The target was a peptidase from Paenibacillus.

Target sequence: MKPIFLTANGLNHQEVVNAFSTMISHYLNMNKAIIITTADKEYKEKNYHAENTYKLLFSMGFKAVDFIDIEFDDPQKLRQYDLIYINGGNPFYLLHHLRNSKTNTILTELRDKSIIVGHSAGAAVLGTSIKHAMMLHPEWNDINIEDFTGLKLIDKVILPHSNRYQELDERVKDLNPILLEDNNYMIF

Starting minibinder sequence: MMTPSEQLRDLADQLEHMLKTEYINPPESFDAVEFVVAFFSDQSPEMAAAYEEYQAMKDAGKVSVEAVKEFIAGLRAKADEVEAKE

Computed backbone of the complex, before any changes:
């Protein structure tokens, strides 16, 4: 059985990096990692978090680290990887392409075979729903998706960057979300 | 490979993108902005100088979204300066 690792701000804080590295060290045959860069429409693999994660994964001993944009690339490629890192960006755009490409189904099938890492929007989509993102940031839904159902790999709504909200919307509180602060992580 | 002027413009563009696409609520968000500036700081002496300027801004207590926008404008002005010498 492989873990799911959640981070809000990615691998840019040493305590998160240390926890991530320690988690990986418990598993043999961590040879190939892939970073899903789809969520950042403008920068894709040039997103600074994606570049940082790319470098860190090599430094942790992965023999191959690749990028994939499931908007255009074949998501069946994911089946070849020991670790799948879902980078952040726009959660509505990311969720749309996870469904449209059938990557949501592939990730569900890989749940116990690969380490899945969710970063920011990539964490949020792994929960039950991203409707909290619609409550907090409706203007981000510029492609007007109507179905906010997440991948349900984690049985809660996940609110990344929770520390950035001084007073959380009551509708969001009513969802009883996992609150994932910028410098924190969670392992499932 | 980007020239130093292109590096400064790319940083400005990425920070502006960050302000548009991420929820930034200082002061908690300012470490996230600093990370981006630091991440690119080893590309050239010009980029290292940009990071020192950001740190000085933060140390002076200029920790607002408006301060970051001014920093971005400064990067673009510096890029024009540097480009003229390339």
């Amino acid at each position: 059985m492989k873990p799911i690792f959640l981070t809000a701000n990615g691998l840019n804080h040493q305590e998160v990096v240390n926890a991530f590295s320690t988690m990986i060290s418990h598993y043999l045959n961590m040879n190939k990692a892939i970073i899903i860069t789809t969520a950042d429409k403008e920068y894709k693999e040039k997103n600074y978090h994606a570049e940082n994660t790319y470098k860190l994964l090599f430094s942790m001993g992965f023999k191959a680290v690749d990028f994939i944009d499931i908007e255009f690339d074949d998501p069946q490629k994911l089946r070849q990887y020991d670790l799948i890192y879902i980078n952040g960006g726009n959660p509505f755009y990311l969720l749309h392409h996870l469904r449209n490409s059938k990557t949501n189904t592939i990730l569900t099938e890989l749940r116990d075979k690969s380490i899945i890492v969710g970063h920011s929007a990539g964490a949020a989509v792994l929960g039950t729903s991203i409707k909290h993102a619609m409550m907090l940031h409706p203007e981000w839904n510029d492609i007007n998706i109507e179905d906010f159902t997440g991948l349900k790999l984690i049985d809660k709504v996940i609110l990344p960057h929770s520390n950035r909200y001084q007073e959380l919307d009551e509708r969001v509180k009513d969802l009883n979300p996992i609150l994932l602060e910028d410098n924190n992580y969670m392992i499932f | 490979m980007m020239t130093p002027s292109e590096q400064l413009r790319d940083l400005a563009d990425q920070l502006e993108h960050m302000l548009k696409t991420e929820y930034i609520n200082p002061p908690e968000s300012f470490d996230a902005v600093e990370f981006v500036v630091a991440f690119f700081s080893d590309q050239s002496p010009e980029m290292a100088a940009a990071y020192e300027e950001y740190q000085a801004m933060k140390d002076a207590g200029k920790v607002s979204v408006e301060a970051v926008k001014e920093f971005i404008a400064g990067l673009r002005a510096k890029a024009d300066e540097v480009e003229a010498k390339e």

Every structure and every effect on binding described here was predicted by computation rather than measured.

## Leucine at position 40

The first mutant had leucine in place of Phe40, which lay in the binder's second helix against the target's Tyr48. It was predicted to be a weaker binder than the starting design. No reliable bound arrangement emerged, so the cause was uncertain, although leucine may have filled the space of the flat ring poorly. The replacement was discarded.

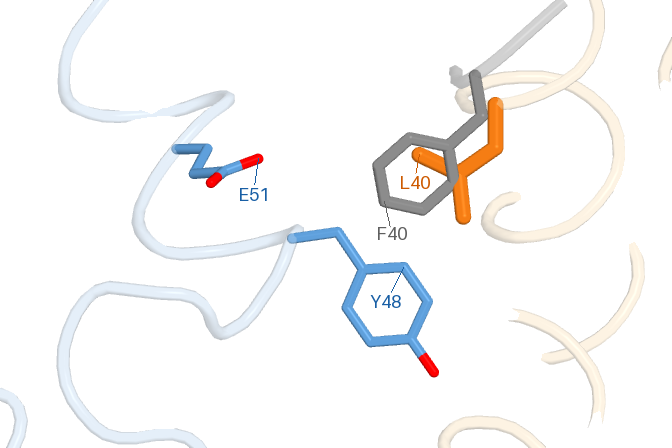
Leucine in place of Phe40 near the target's Tyr48 and Glu51, with the old side chain gray, the new one orange and target residues blue. These views use one predicted model apiece and draw its polar contacts as dashes; the text follows the consensus of the predictions, so the two can differ.

## Asparagine at position 35

Asparagine was modeled in place of the binder's Phe35, a second-helix residue resting against the target's Asn12 and Tyr48, and it appeared to enhance binding greatly. Asn35 touched only Asn12. Elsewhere, the binder's Gln14 gained a hydrogen bond to the backbone of the target's Lys46, and its Phe39 reached the target's Lys55. A smaller, polar side chain probably suited this partly polar surface and let the helices settle. This mutant became the best design so far.

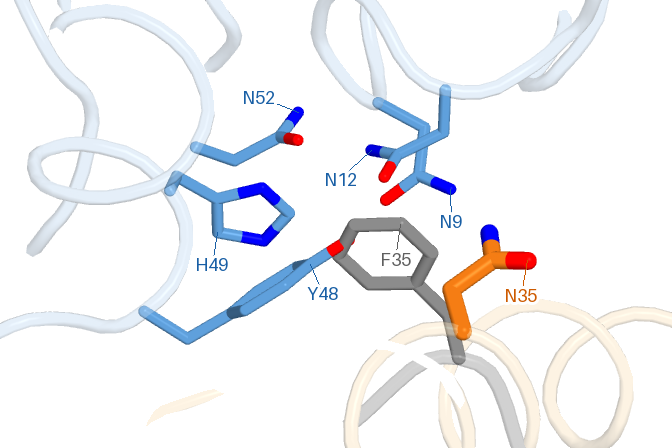
Asparagine in place of Phe35, with the target's Asn12, Tyr48 and neighboring residues.

## Aspartate at position 32

The binder's Ala32, in the second helix, only grazed the target's Asn9 and Arg164. Aspartate in its place pushed predicted binding sharply downward and was not kept. Asp32 formed a hydrogen bond to Asn9 and a salt bridge with Arg164, but the binder's Glu28 and Asn35 lost contact with the target's Asn163 and Asn12, respectively. Accommodating a larger, charged group may have cost more than its bonds returned.

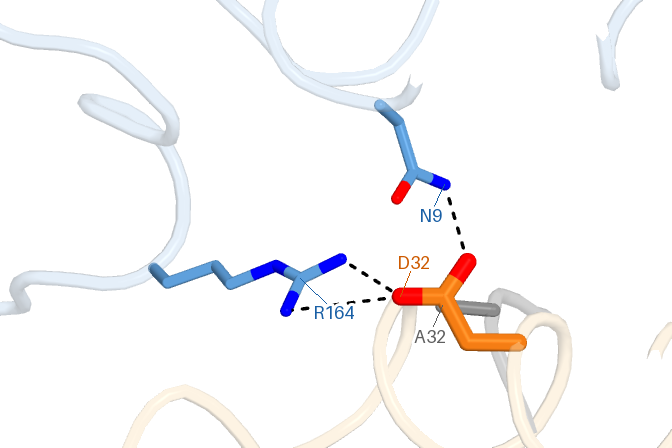
Aspartate in place of Ala32, with the target's Asn9 and Arg164.

## Aspartate at position 29

Aspartate was next put in place of the binder's Ser29, a loop residue in faint contact with the target's Arg164. The modeled interaction lost strength against the best design so far, and serine was retained. Asp29 formed a salt bridge with Arg164 but also lay near the target's Asp182, where repulsion between like charges plausibly outweighed the gain.

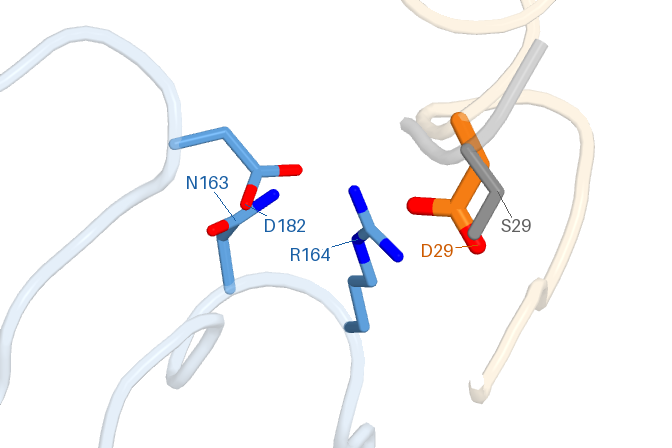
Aspartate in place of Ser29, with the target's Asn163, Arg164 and Asp182.

## Glutamine at position 40

The binder's Phe40 now only brushed the target's Tyr48 and Glu51. Engineered into the best design so far, glutamine in its place loosened predicted binding considerably and was dropped. Gln40 still skimmed Tyr48, while the binder's Asn35 left the target's Asn12. Since phenylalanine had touched so little, its ring may have mattered mainly in supporting the binder's own structure.

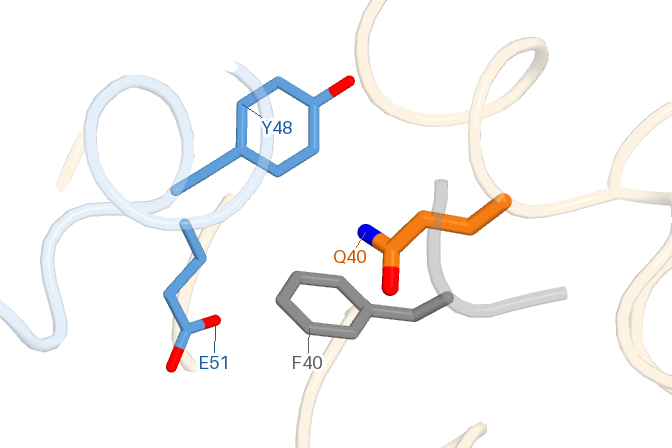
Glutamine in place of Phe40, with the target's Tyr48 and Glu51.

## Positions 13, 17 and 29

This mutant had leucine in place of Asp13, glycine in place of His17 and tyrosine in place of Ser29. In the binder's first helix, Asp13 had grazed the target's Tyr43, while His17 had hydrogen-bonded to the target's Asp40 and lain against Glu42 and Tyr43. Ser29 had brushed the target's Arg164.

The mutant was predicted to be a much weaker binder and was rejected. It could not be placed reliably on the target. Glycine removes the histidine's contacts and tends to destabilize helices, but its effect could not be separated from the others.

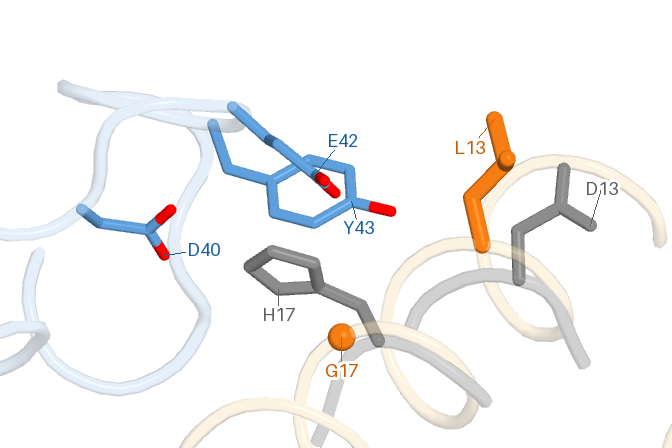
Glycine in place of His17 and leucine in place of Asp13, with the target's Asp40, Glu42 and Tyr43.

## Positions 23, 35 and 36

Glutamate was modeled in place of Tyr23, aspartate in place of Asn35 and threonine in place of Val36. From the binder's loop, Tyr23 had nestled against the target's His137, Trp140, Arg164 and Tyr165, with its backbone hydrogen-bonded to Arg164. Asn35 and Val36 had touched the target's Asn12 and Tyr48, respectively.

The combination appeared to impair binding severely and was abandoned. No dependable complex was obtained. Exchanging a ring for a charge in an aromatic patch was a plausible cause, though not an isolated one.

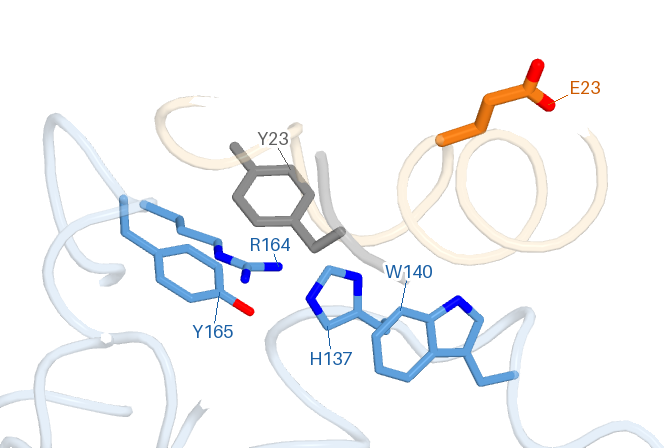
Glutamate in place of Tyr23, laid onto the earlier design's pose, with the target's His137, Trp140, Arg164 and Tyr165.

## Positions 13, 36 and 39

Here the binder had threonine in place of Asp13, leucine in place of Val36 and tyrosine in place of Phe39. Asp13 had skimmed the target's Tyr43, Val36 had met its Tyr48, and Phe39 had covered its Tyr48, Glu51, Asn52 and Lys55.

Together they pushed predicted binding steeply downward, and none was kept. Tyr39 hydrogen-bonded to the target's Lys55 and Asn52 backbone, and the other two kept their predecessors' partners. However, the binder's Gln14 and Asn25 lost hydrogen bonds to the target's backbone, suggesting that added bulk had displaced the binder.

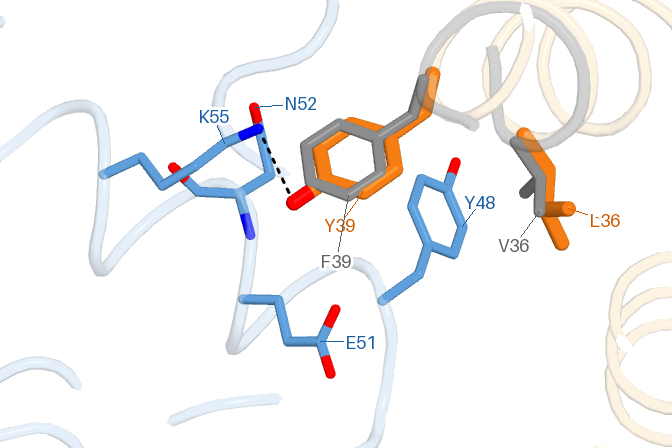
Tyrosine in place of Phe39 and leucine in place of Val36, with the target's Tyr48, Glu51, Asn52 and Lys55.

## Tyrosine at position 40

Tyrosine was put in place of the binder's Phe40, still in marginal contact with the target's Tyr48 and Glu51. The predicted interaction gained strength, making this the best design so far. Tyr40 had no persistent target contact, but the binder's Gln14 now leaned on Tyr48, and the backbone of its Asn35 hydrogen-bonded to that residue. The benefit was presumably indirect. Unlike leucine and glutamine, tyrosine preserved the ring, and its hydroxyl may have suited an exposed edge.

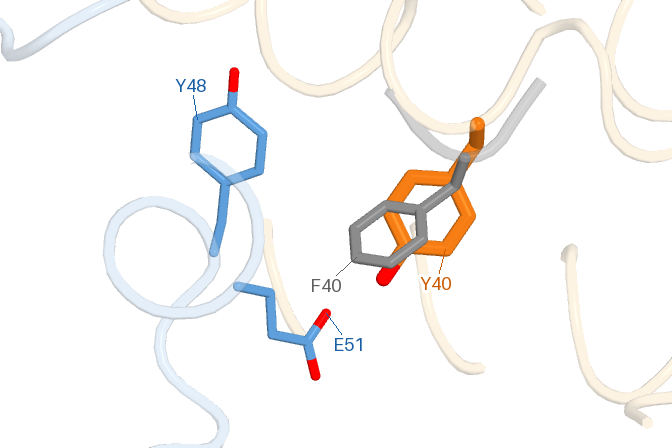
Tyrosine in place of Phe40, with the target's Tyr48 and Glu51.

## Valine at position 17

The binder's His17 hydrogen-bonded to the target's Asp40 and rested against Glu42 and Tyr43. Valine in its place loosened predicted binding drastically and was discarded. No trustworthy bound structure emerged. Like the earlier glycine, valine has no side-chain hydrogen-bond donor, which this acidic patch probably required.

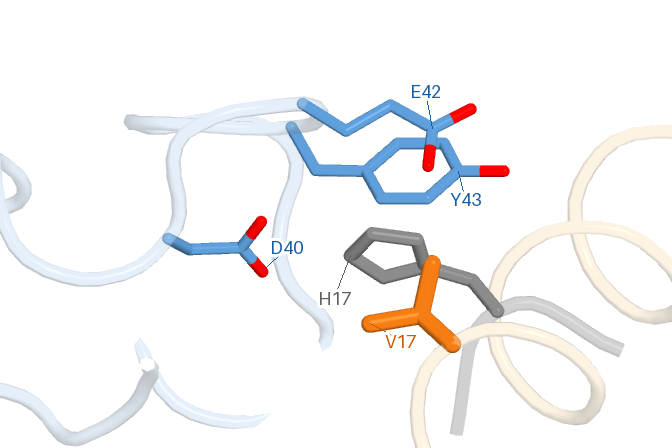
Valine in place of His17, with the target's Asp40, Glu42 and Tyr43.

## Aspartate at position 32, alongside Tyr40

Aspartate in place of the binder's Ala32, which still grazed the target's Asn9 and Arg164, was now tried with Tyr40 present. This mutant was predicted to be a far weaker binder and was set aside. Asp32 hydrogen-bonded to Asn9 without forming a salt bridge, while the binder's Gln14 lost its hold on the target's Tyr48. Again, the local bond seemed to come at the expense of the wider fit.

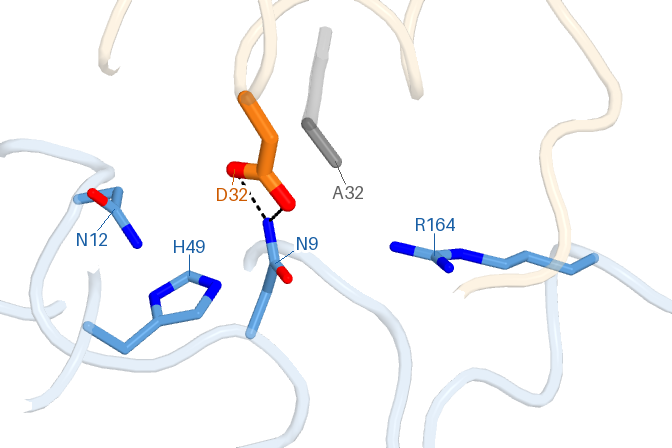
Aspartate in place of Ala32, with the target's Asn9, Asn12, His49 and Arg164.

## Positions 25, 27 and 32

Threonine was modeled in place of Asn25, glutamate in place of Pro27 and aspartate in place of Ala32. In the binder's loop, Asn25 had touched the target's Arg164 and hydrogen-bonded to its backbone, whereas Pro27 had no lasting contact. Ala32 had brushed the target's Asn9 and Arg164.

The set appeared to impair binding and was not retained. Thr25 kept the contact but not the hydrogen bond, Glu27 found no steady partner, and Asp32 bonded to Asn9 and Arg164. The binder's Glu22 lost its links to the target's His49 and Arg164, perhaps because Asp32 competed for the arginine.

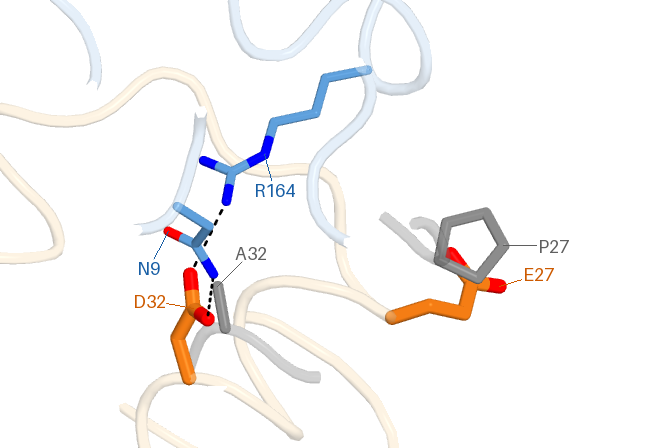
Aspartate in place of Ala32 and glutamate in place of Pro27, with the target's Asn9 and Arg164.

## Arginine at position 22

The binder's loop residue Glu22 made a hydrogen bond to the target's His49 and a salt bridge with its Arg164. Arginine in its place pushed predicted binding far downward and was rejected. The complex could not be modeled with confidence, but a long, positive side chain would be expected to repel Arg164 and might also disrupt the bond to His49.

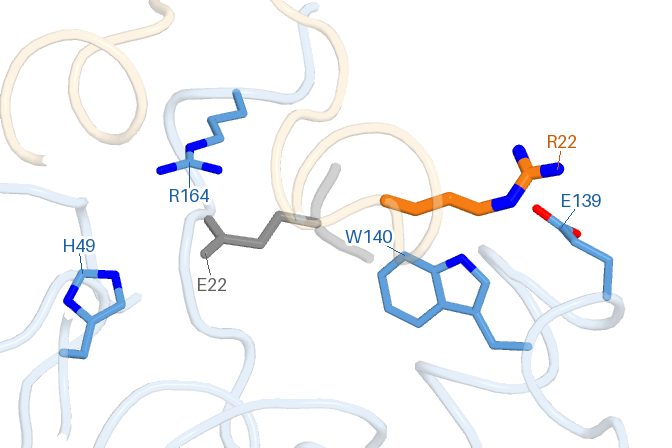
Arginine in place of Glu22, with the target's His49, Glu139, Trp140 and Arg164.

## Positions 27, 28 and 36

This mutant had glutamate in place of Pro27, serine in place of Glu28 and alanine in place of Val36. The binder's Pro27 had lacked a steady partner, its Glu28 had touched the target's Asn163, and its Val36 had met the target's Tyr48.

The modeled interaction gained strength, and all three replacements entered the best design so far. Glu27 and Ser28 both lay against the target's Arg164, with Ser28 hydrogen-bonded to it, and Ala36 kept the Tyr48 contact. The backbone of Glu27 bonded to the target's Asn163, possibly using the amide hydrogen that proline lacks. The binder's Met18 and Ser29 also reached the target's Tyr48 and Asp182, respectively, although its Glu22 lost the salt bridge. The fit seemed closer, but no single replacement could be credited.

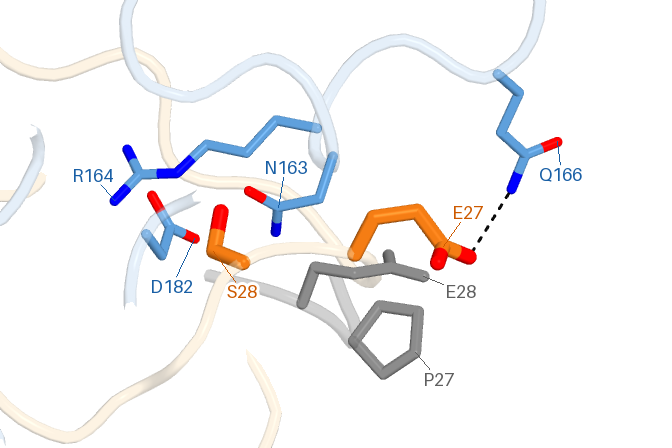
Serine in place of Glu28 and glutamate in place of Pro27, with the target's Asn163, Arg164, Gln166 and Asp182.

## Positions 23, 34 and 36

The binder next received asparagine in place of Tyr23, aspartate in place of Glu34 and methionine in place of Ala36. Tyr23 had lain against the target's His137, Trp140, Arg164 and Tyr165, and Ala36 against its Tyr48. Glu34, in the second helix, had no regular contact.

These replacements loosened predicted binding greatly and were dropped. Asn23 retained only the His137 contact and the backbone bond to Arg164, and Asp34 remained unengaged. Met36 touched Tyr48, but the binder's Met18 no longer did. Both the lost ring and crowding at Tyr48 may have contributed.

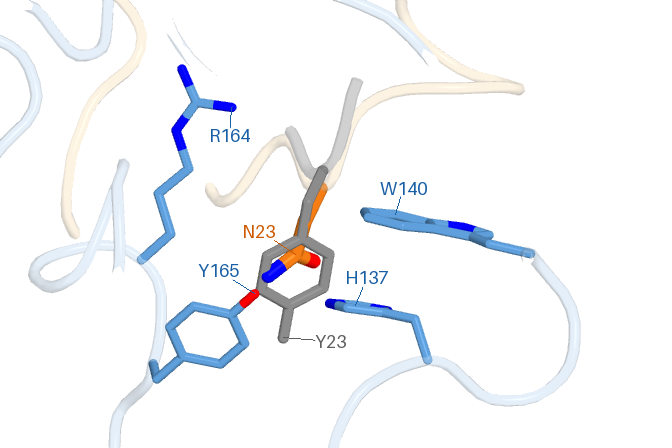
Asparagine in place of Tyr23, with the target's His137, Trp140, Arg164 and Tyr165.

## Tyrosine at position 18

Met18, in the binder's first helix, rested on the target's Tyr48. With tyrosine in its place, the design was predicted to be a much weaker binder, so methionine stayed. Tyr18 only grazed the target's His49, and the binder shifted, losing hydrogen bonds from its Gln14 and Glu22 to the target's Lys46 and His49. The rigid ring probably could not fit where flexible methionine had.

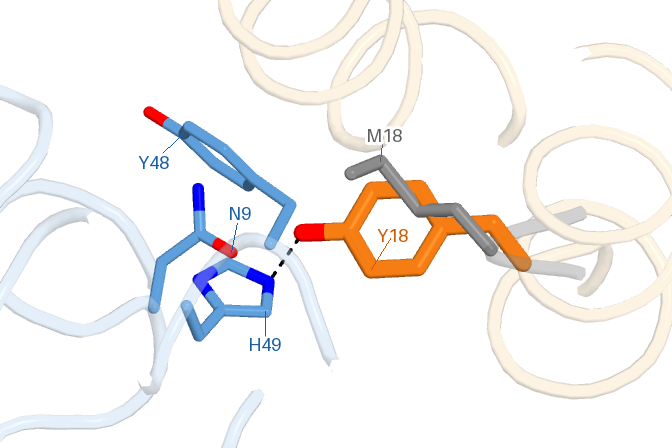
Tyrosine in place of Met18, with the target's Asn9, Tyr48 and His49.

## Positions 22, 31 and 32

Asparagine was modeled in place of Glu22, threonine in place of Asp31 and glutamine in place of Ala32. The binder's Glu22 and Asp31 had hydrogen-bonded to the target's His49 and His13, respectively, and both Asp31 and Ala32 had touched the target's Asn12.

The combination appeared to impair binding severely and was discarded. With no credible bound arrangement, the cause remained open, though it removed acidic partners of the histidines and enlarged a residue close to the target.

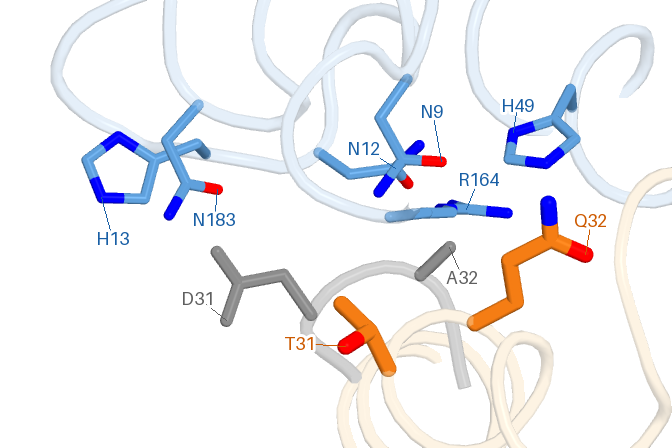
Glutamine in place of Ala32 and threonine in place of Asp31, with the target's Asn12, His13 and neighboring residues.

## Positions 23, 27 and 32

This mutant had asparagine in place of Tyr23, proline in place of Glu27 and aspartate in place of Ala32. The binder's Tyr23 had occupied the aromatic patch around the target's Trp140, its Glu27 had engaged the target's Asn163 and Arg164, and its Ala32 had touched the target's Asn12.

Together they pushed predicted binding sharply downward and were not kept. Asn23 made only glancing contacts and Pro27 none that persisted. Asp32 again bonded to the target's Asn9 and Arg164, but the binder's Asn25 and Ser28 lost interactions with that arginine, suggesting that the loop had slackened.

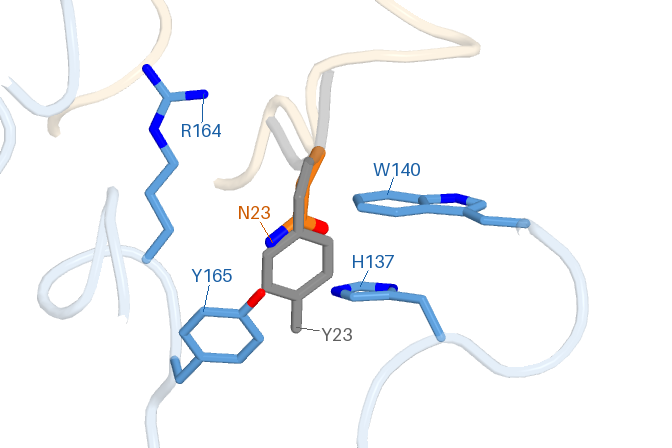
Asparagine in place of Tyr23, with the target's His137, Trp140, Arg164 and Tyr165.

## What the predictions favored

The best design overall, predicted to bind far better than the starting one, carried Glu27, Ser28, Asn35, Ala36 and Tyr40.

Final sequence: MMTPSEQLRDLADQLEHMLKTEYINPESSFDAVENAVAFYSDQSPEMAAAYEEYQAMKDAGKVSVEAVKEFIAGLRAKADEVEAKE

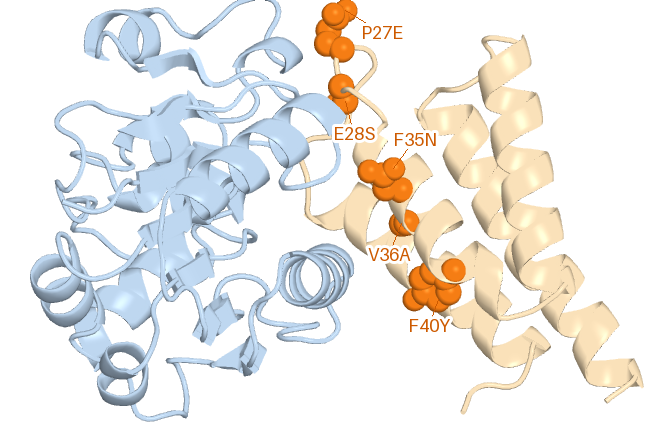
The whole final complex, with the target pale blue, the binder pale orange and the side chains that differ from the start as orange spheres.

Around the target's Tyr48, the predictions favored the binder's hydrogen-bonding Gln14, flexible Met18, small Ala36 and aromatic Phe39, with an aromatic ring nearby at position 40. The target's Asn12 was better served by a compact, polar asparagine at binder position 35 than by phenylalanine. Its acidic Asp40 and Glu42 suited the binder's His17, with Lys20 adding a salt bridge, while its His49 and His13 paired with the binder's acidic Glu22 and Asp31.

In the binder's loop, the predictions favored Tyr23 against the target's aromatic patch, and Asn25, Glu27 and Ser28 around the target's Arg164, although these were only varied in combinations. They disfavored removing His17 or the ring at position 40, tyrosine at 18, arginine at 22, aspartate at 29 and anything tried in place of Ala32. A new salt bridge or hydrogen bond was repeatedly insufficient when established contacts were lost elsewhere.